# A nanobody against a bacterial deaminase domain-containing protein

The nanobody covered a mostly helical surface of its target, a bacterial CMP/dCMP-type deaminase domain-containing protein. Two stretches of the target chain met there, presenting leucines and isoleucines among polar and charged residues.

Target sequence: MDEIQQYTALISEIIKKQSVILGPEIAILKARSVNGLMVDNDGKVTGVGNNPKETLQSLVDQYVELSGQIVKNALGSIFAKYPNITINK

Starting nanobody: QVQLQESGGGLVQAGGSLRLSCAASGSVSSIVVTGWYRQAPGKEREFVAAIARRGVLLYRDSVKGRFTISRDNAKNTVYLQMNSLKPEDTAVYYCAARVPRGDDLEPYWGQGTQVTVSS

The predicted pose of the binder on its target:
């Protein structure tokens, strides 16, 4: 799986988890506010932009702004699947 | 642990306005986000607007600019001001408050208030 595919998969899992936590419409609306991130009405990621690491960081920051640190608790198991990808805490 | 009571629904002509209220009681300090949802007969319930404890506001695109969500912390009440109402806005409107449970947020729902917009 190449780097773009890894970021796309990780971002997709994050949006899916947040859709469970917040409901799909809130999660998708927040995701669509992120520069470079393309998400369809079903929550499928169709693009991550030219800088996927910045896209990922912005996505996590947007959900933290909405819900607080509970977001980071929910994402630990997801990030464990992608050991080569990290974000600023 | 959280109880919600909606009010303010009714019958209004297209172009009119209504203000919905969602009064919360119980463990209200635990609420992370309160949202409005609506369900028309034969349709799935859909998101309308939300207000987070941290101040973030969210709107469904089709209501943005017509509806305003707000909160009165002294009354533990979230409001939905609905202007320029259309027949498509006809639905039962529900409020939901989301409260931490483990790594998730558990929703608590009100009973709903009917909004009917006549053409």
């Amino acid at each position: 799986m190449d780097e773009i595919q890894q970021y796309t998969a990780l971002i997709s899992e994050i949006i899916k988890k947040q859709s469970v936590i917040l409901g799909p419409e809130i999660a998708i609306l927040k995701a669509r506010s992120v520069n470079g991130l393309m998400v369809d009405n079903d929550g499928k990621v169709t693009g991550v932009g030219n800088n996927p690491k910045e896209t990922l960081q912005s996505l996590v920051d947007q959900y933290v702004e909405l819900s607080g640190q509970i977001v980071k608790n929910a994402l630990g198991s997801i990030f464990a699947k992608y050991p080569n990808i990290t974000i600023n805490k | 642990q959280v109880q919600l009571q909606e009010s303010g629904g009714g019958l209004v002509q297209a172009g009119g306005s209504l203000r919905l209220s969602c009064a919360a009681s119980g463990s209200v300090s635990s609420i992370v986000v309160t949202g409005w949802y609506r369900q028309a007969p034969g349709k799935e319930r859909e998101f309308v607007a939300a207000i987070a404890r941290r101040g973030v506001l969210l709107y469904r695109d089709s209501v943005k600019g017509r509806f305003t969500i707000s909160r009165d912390n002294a009354k533990n009440t979230v409001y939905l001001q609905m202007n320029s109402l259309k027949p498509e806005d006809t639905a039962v409107y529900y409020c939901a408050a989301r409260v931490p449970r483990g790594d998730d947020l558990e929703p608590y729902w009100g009973q709903g208030t009917q909004v009917t917009v006549s053409s």

All structures and outcomes here were inferred from computational predictions, and none was measured. Residues are numbered sequentially along each chain, without an antibody numbering scheme. Each round made substitutions in the binder, starting from the best design so far.

## CDR2 and CDR3 across the helices

Round 1 combined A52F and Y59I in CDR2, where Ala52 grazed the target's Leu66 and Tyr59 its Leu29. In the model, the pair appeared to leave the nanobody better at binding, and both were carried forward. Phe52 rested against the target's Leu22 and Leu66, while Ile59 still only brushed Leu29, which lost its contact with the binder's Phe47. The ring plausibly filled a hydrophobic space, though neither substitution was tested alone.

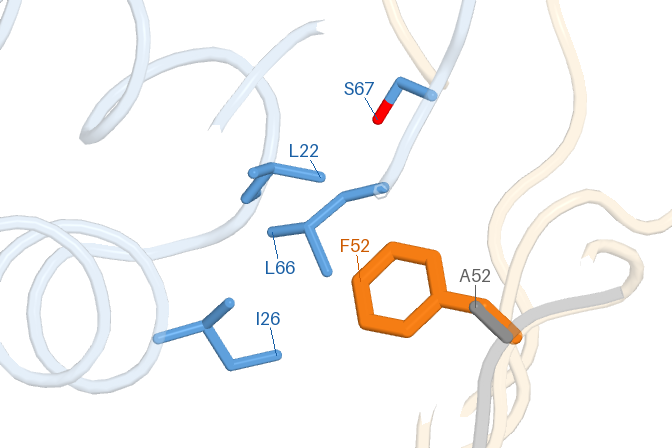
A52F near the target's Leu22, Ile26 and Leu66, with the old side chain gray, the new one orange and target residues blue. In every panel, a dashed line is a polar contact in that particular model; only those that persist from model to model count as bonds in the text.

Round 2 paired R54Y with D104L. Arg54 hydrogen-bonded to the backbone of the target's Glu65 and lay against Ser67 and Gly68; Asp104, in CDR3, touched the target's Ile21. Predicted binding was far looser. The model could not place the variant reliably, leaving the responsible substitution unclear.

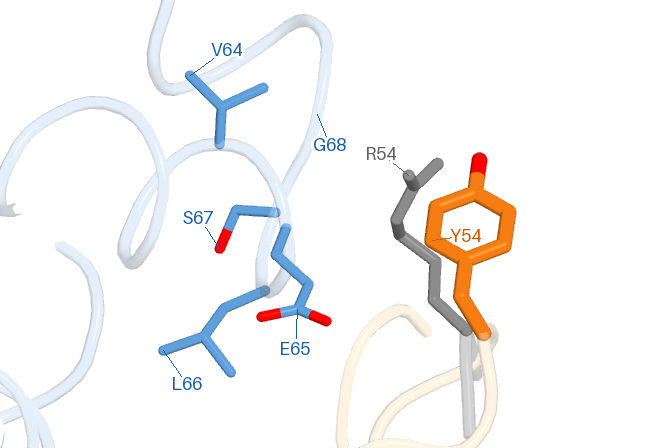
R54Y beside the target's Glu65, Ser67 and Gly68.

Round 3 made R54Y alone, replacing the same partner of the target's Glu65 backbone. The best design so far was predicted to remain much the better binder. No dependable complex emerged, so this substitution sufficed to do the damage. A rigid aromatic ring may have fitted poorly so near the target's backbone.

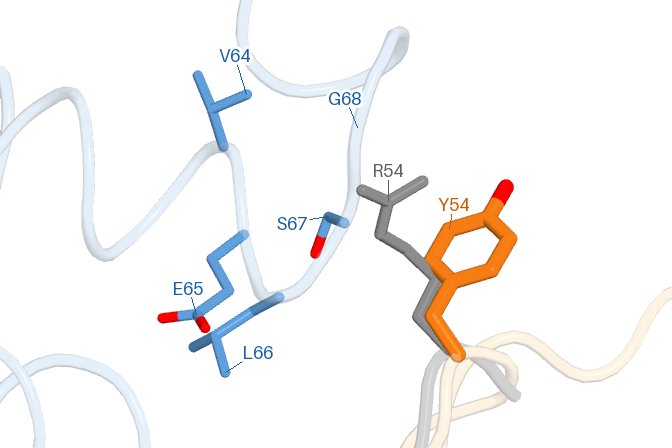
R54Y with the target's Val64 through Gly68.

Round 4 brought together R54T, D104F and L105G. Arg54 met the target's Glu65 backbone, Asp104 its Ile21, and Leu105 its Ile21 and Ile70. With these adopted, the nanobody was expected to bind far more loosely. Its position was uncertain; losing leucine's hydrophobic side chain was one of several possible causes.

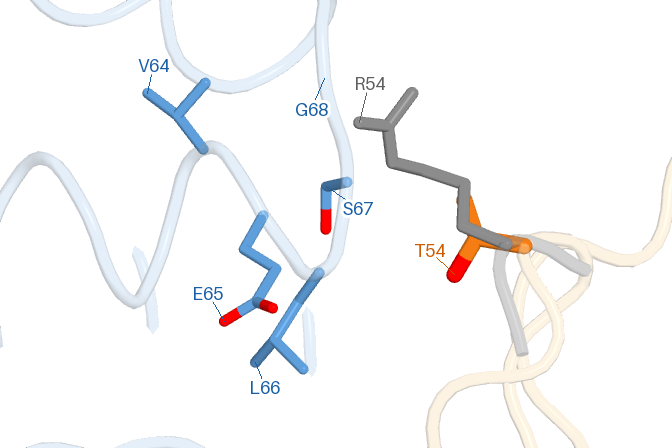
R54T near the target's Glu65, Leu66 and Ser67.

Round 5 tried D104V and L105M, at the two CDR3 residues lying on the target's Ile21, with Leu105 also reaching Ile70. Swapping them in gave a much weaker predicted binder with no settled placement. Both newcomers were hydrophobic, suggesting that this patch was also sensitive to shape.

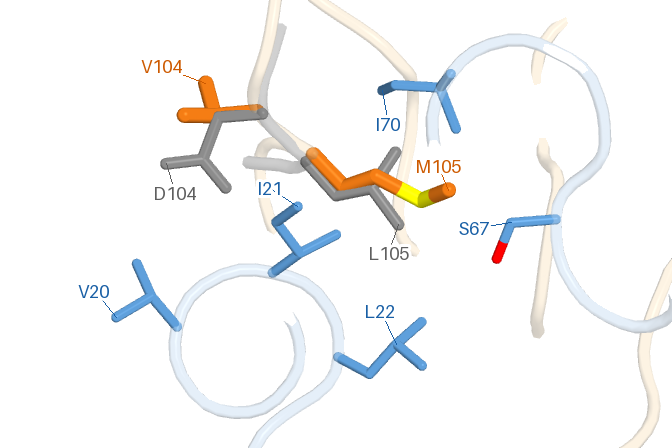
L105M and D104V by the target's Val20, Ile21 and Ile70.

Round 6 combined V56F, L58M and D103R. On the target, Val56 contacted Glu65 and Leu66, Leu58 contacted Ile26, Leu29 and Leu66, and Asp103 skimmed Ile21, Ile70, Asn73 and Ala74. In the model, the trio appeared to make binding far worse. No reliable contacts could be read, but crowding in CDR2 or the charge reversal could have contributed.

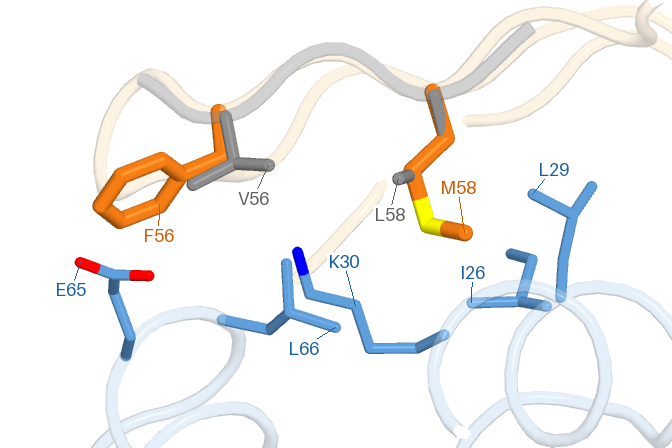
L58M and V56F among the target's Ile26, Leu29, Glu65 and Leu66.

## Around the target's Ile21 and Leu22

Round 7 made F52V, replacing the ring that lay against the target's Leu22 and Leu66. Computed binding was far looser, and the nanobody found no convincing position. Valine probably could not span both leucines. Size was unlikely to be the whole explanation, since the starting design docked with alanine here; valine's branching next to the backbone may also have mattered.

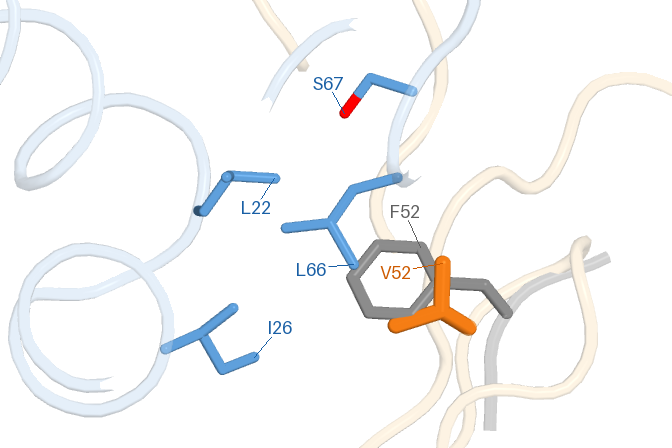
F52V near the target's Leu22, Ile26 and Leu66.

Round 8 introduced V33I, L57I and D104G. Val33 and Leu57 had no consistent contact with the target, while Asp104 touched its Ile21. The best design so far stayed well ahead in predicted binding. The variant could not be placed with confidence, and the earlier contacts did not explain so large a loss.

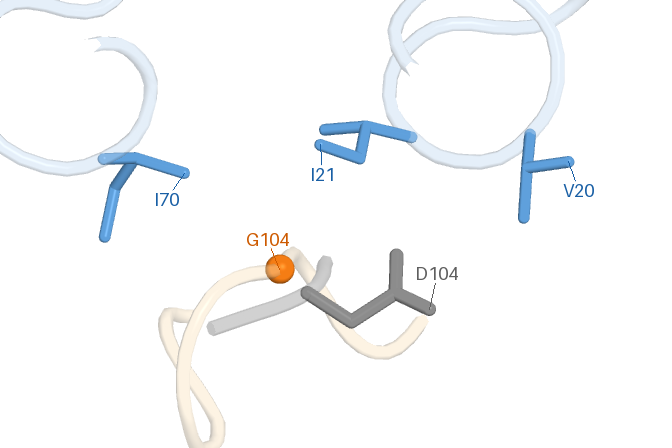
D104G beside the target's Val20, Ile21 and Ile70.

Round 9 paired R98T with D103L. Arg98 hydrogen-bonded to the backbone of the target's Ile21 and leaned on Leu22, whereas Asp103 made only glancing contacts. Once both were adopted, modelled binding became far looser, with no trustworthy arrangement. Threonine was probably too short to replace arginine's bond, though D103L may have shared the blame.

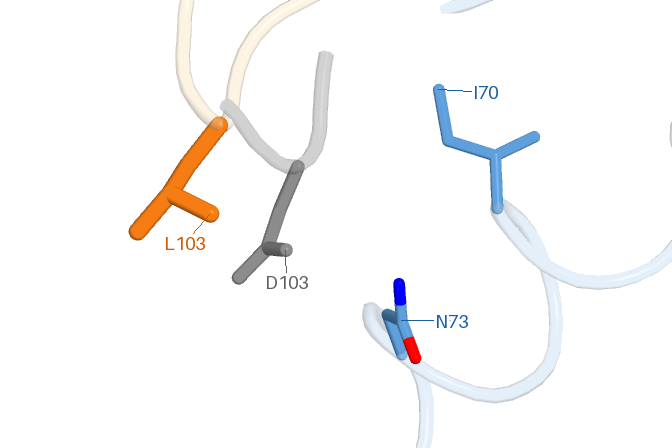
D103L, laid onto the earlier design's pose, near the target's Ile70 and Asn73.

Round 10 combined F52I, R54Q and R98Y. Phe52 touched the target's Leu22 and Leu66, while Arg54 and Arg98 bonded to its backbone at Glu65 and Ile21, respectively. The nanobody ended up a much weaker predicted binder. Its placement was unresolved, and with three contact sites changed together, the cost could not be divided among them.

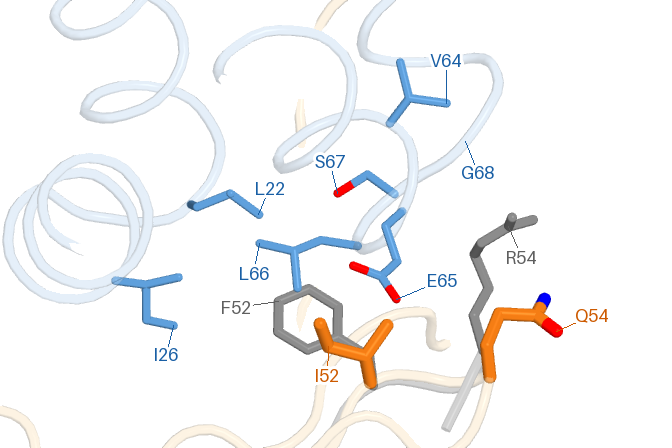
F52I and R54Q, laid onto the earlier design's pose, near the target's Leu22, Glu65 and Leu66.

Round 11 made D104T alone, at the aspartate resting on the target's Ile21. In the model, it appeared to improve binding, and it joined the best design so far. Thr104 lightly touched the target's Val20, Ile21 and Ile70, while the binder's Arg98 lost its bond to the Ile21 backbone. Those contacts hardly explained the gain. Removing a charge beside hydrophobic residues may have helped; other uncharged replacements here had come only alongside further substitutions.

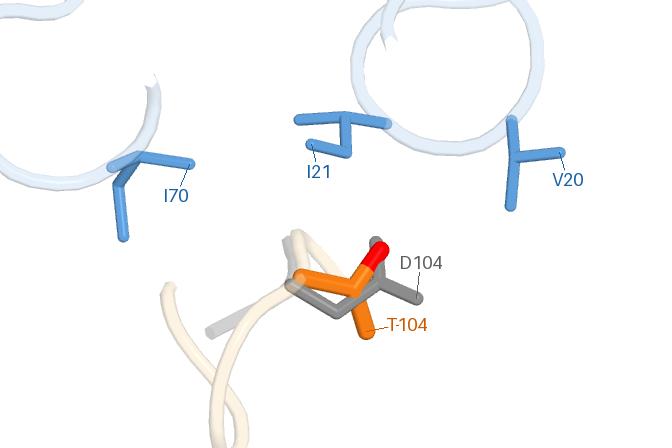
D104T beside the target's Val20, Ile21 and Ile70.

Round 12 tried A50K with R98S. Ala50 grazed the target's Ile26, and Arg98 now both touched its Leu22 and bonded to that residue's backbone. Predicted binding was far looser, without a credible docked structure. Lysine may have forced bulk and charge against a hydrophobic residue, or serine may have fallen short of the backbone.

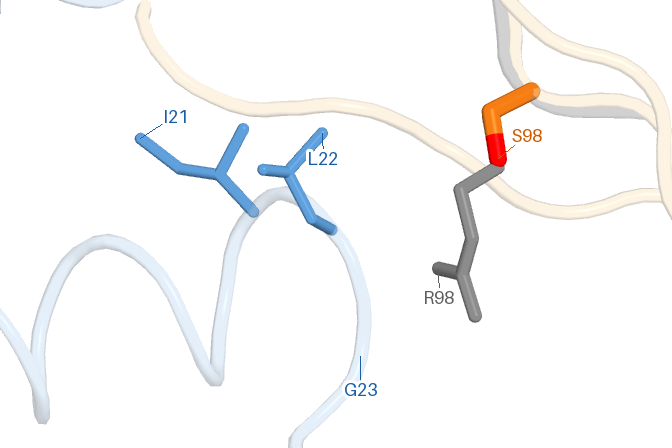
R98S, laid onto the earlier design's pose, by the target's Ile21, Leu22 and Gly23.

## The CDR2 face and its neighbours

Round 13 made R54L, at the arginine that bonded to the target's Glu65 backbone and touched Ser67. The best design so far was roughly matched in predicted binding, and Arg54 stayed. Leu54 kept the Ser67 contact without the hydrogen bond, and the binder's Val32 also met Ser67. The bond therefore seemed dispensable when a suitable aliphatic side chain occupied the site.

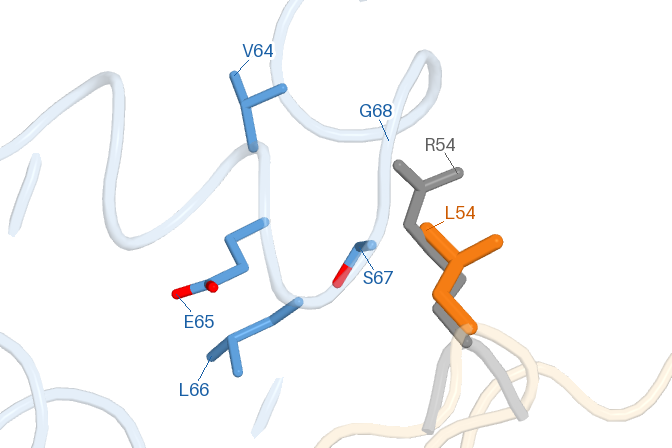
R54L alongside the target's Glu65, Ser67 and Gly68.

Round 14 combined F52I, L58V and T104L. On the target, Phe52 covered Leu22 and Leu66, Leu58 covered Ile26 and Leu29, and Thr104 brushed Val20, Ile21 and Ile70. With these adopted, the nanobody was expected to bind far more loosely. No clear binding position emerged. The two smaller CDR2 side chains may have left gaps, although T104L could also have contributed.

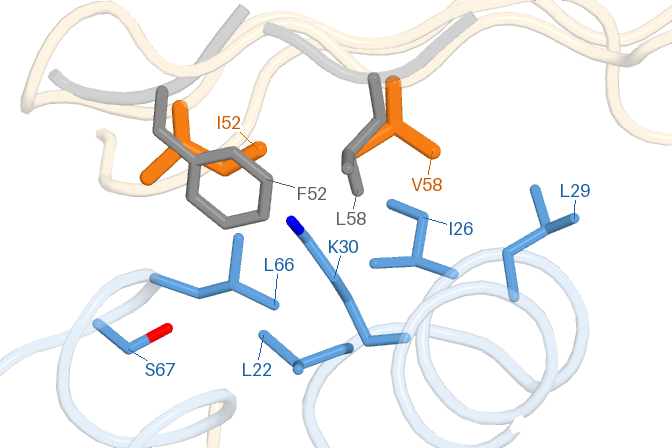
F52I and L58V among the target's Leu22, Ile26, Leu29 and Leu66.

Round 15 introduced F52W, V56N and L105W. Phe52 lay on the target's Leu22 and Leu66, Val56 on its Glu65 and Leu66, and Leu105 on its Ile21. The swap produced a much weaker predicted binder.

Trp52 contacted the target's Ile26, Leu66 and Ser67, hydrogen-bonding to the last; Asn56 bonded to its backbone at Glu65 and Leu66; and Trp105 reached its Ile21, Leu22 and Ile70. The target's Glu25 gained packing from the binder's Tyr37 and a salt bridge with Arg45, and the target's Lys17 gained a bond to the binder's Asp103 backbone. The bulky tryptophans may have shifted the nanobody into a poorer fit despite these new contacts.

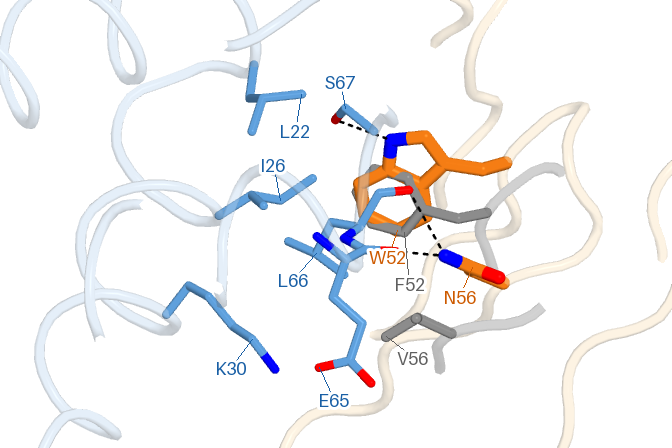
F52W and V56N near the target's Ile26, Glu65, Leu66 and Ser67.

Round 16 tried F52V, L58A and L105Y. Phe52 met the target's Leu22 and Leu66, Leu58 its Ile26 and Leu29, and Leu105 its Ile21. In the model, binding appeared far worse, and the complex was poorly defined. F52V had been damaging alone, so it may have been enough here too.

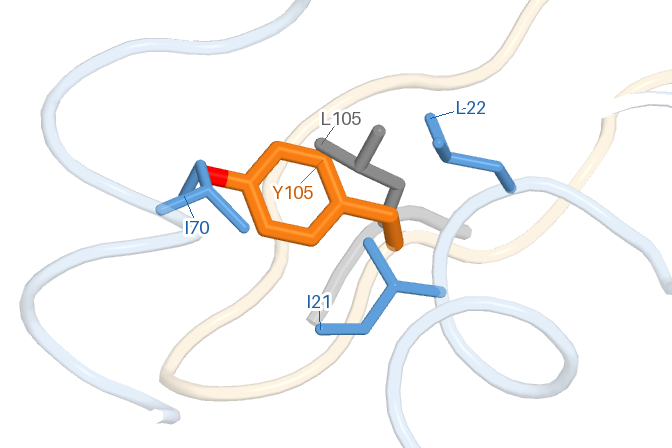
L105Y, laid onto the earlier design's pose, by the target's Ile21, Leu22 and Ile70.

## The rim and the centre

Round 17 combined S30R, I59Y and P100A. Ser30 and Pro100 made no lasting contact with the target, and Ile59 skimmed its Leu29. Predicted binding was tighter, and all three were kept, returning position 59 to tyrosine. Arg30 had no steady partner, Tyr59 grazed the target's Leu29, and Ala100 its Ile70. The binder's Arg98 regained its bond to the target's Ile21 backbone, and Asp103 settled against the target's Asn73. Removing proline may have let CDR3 adjust, but no variant isolated that effect.

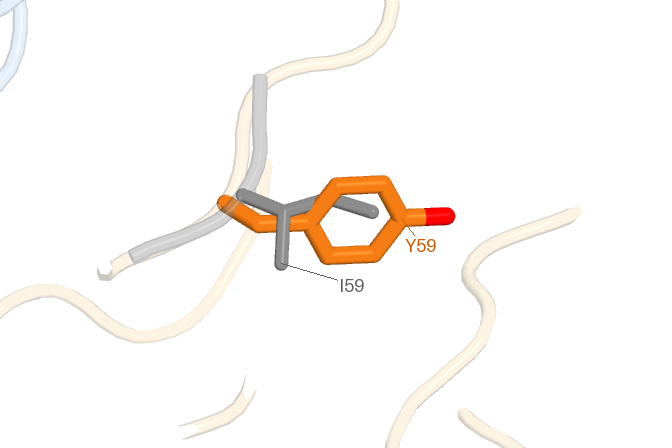
I59Y, with no target residue close enough to be drawn.

Round 18 made F52A, R98K and L105V. Phe52 touched the target's Leu22 and Leu66, Arg98 bonded to its backbone at Ile21 and Leu22, and Leu105 lay on its Ile21. The best design so far remained much the better predicted binder. Ala52 reached only Leu66, Lys98 touched Leu22 without either hydrogen bond, and Val105 retained Ile21. Elsewhere, the binder's Phe47 gained the target's Leu29, Leu58 traded Leu29 for Leu66, and Arg54 lost Ser67. A reduced hold around Leu22 was a likely cause, though the substitutions were not separated.

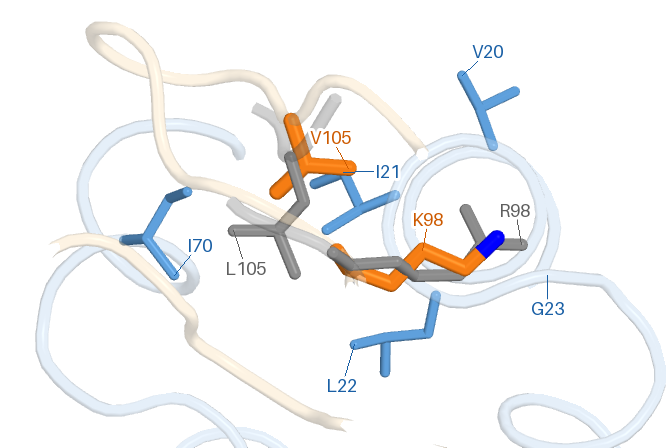
R98K and L105V near the target's Ile21, Leu22 and Ile70.

## What this target wants from a binder

The best design overall came from round 17 and was predicted to bind far better than the start, from which it differed by S30R, A52F, P100A and D104T.

Final nanobody: QVQLQESGGGLVQAGGSLRLSCAASGSVSRIVVTGWYRQAPGKEREFVAAIFRRGVLLYRDSVKGRFTISRDNAKNTVYLQMNSLKPEDTAVYYCAARVARGDTLEPYWGQGTQVTVSS

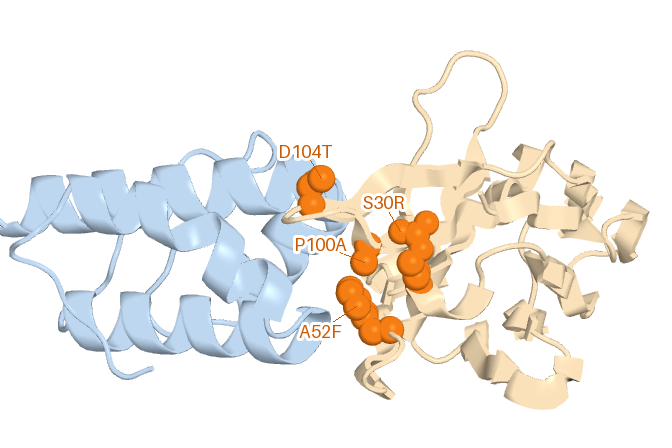
The whole final complex, with the target pale blue, the binder pale orange and side chains that differ from the start as orange spheres.

The predictions favored hydrophobic side chains of well-matched size: Phe52 on the target's Leu22 and Leu66, Val56 on its Glu65 and Leu66, Leu58 on its Ile26, Leu29 and Lys30, and Leu105 on its Ile21. Framework residue Phe47 added packing against the target's Glu25 and Ile26.

They also favored keeping the binder's Arg98, which bonded to the target's backbone at Ile21 and Leu22, although it was never replaced alone. Binder position 54 accepted arginine or leucine, position 104 did better with threonine than aspartate, and Asp103 remained against the target's Asn73.

The clearest choices to avoid were valine at 52 and tyrosine at 54, each sharply unfavorable by itself in the model. Combinations that reshaped several central side chains also fared badly, even when they added contacts.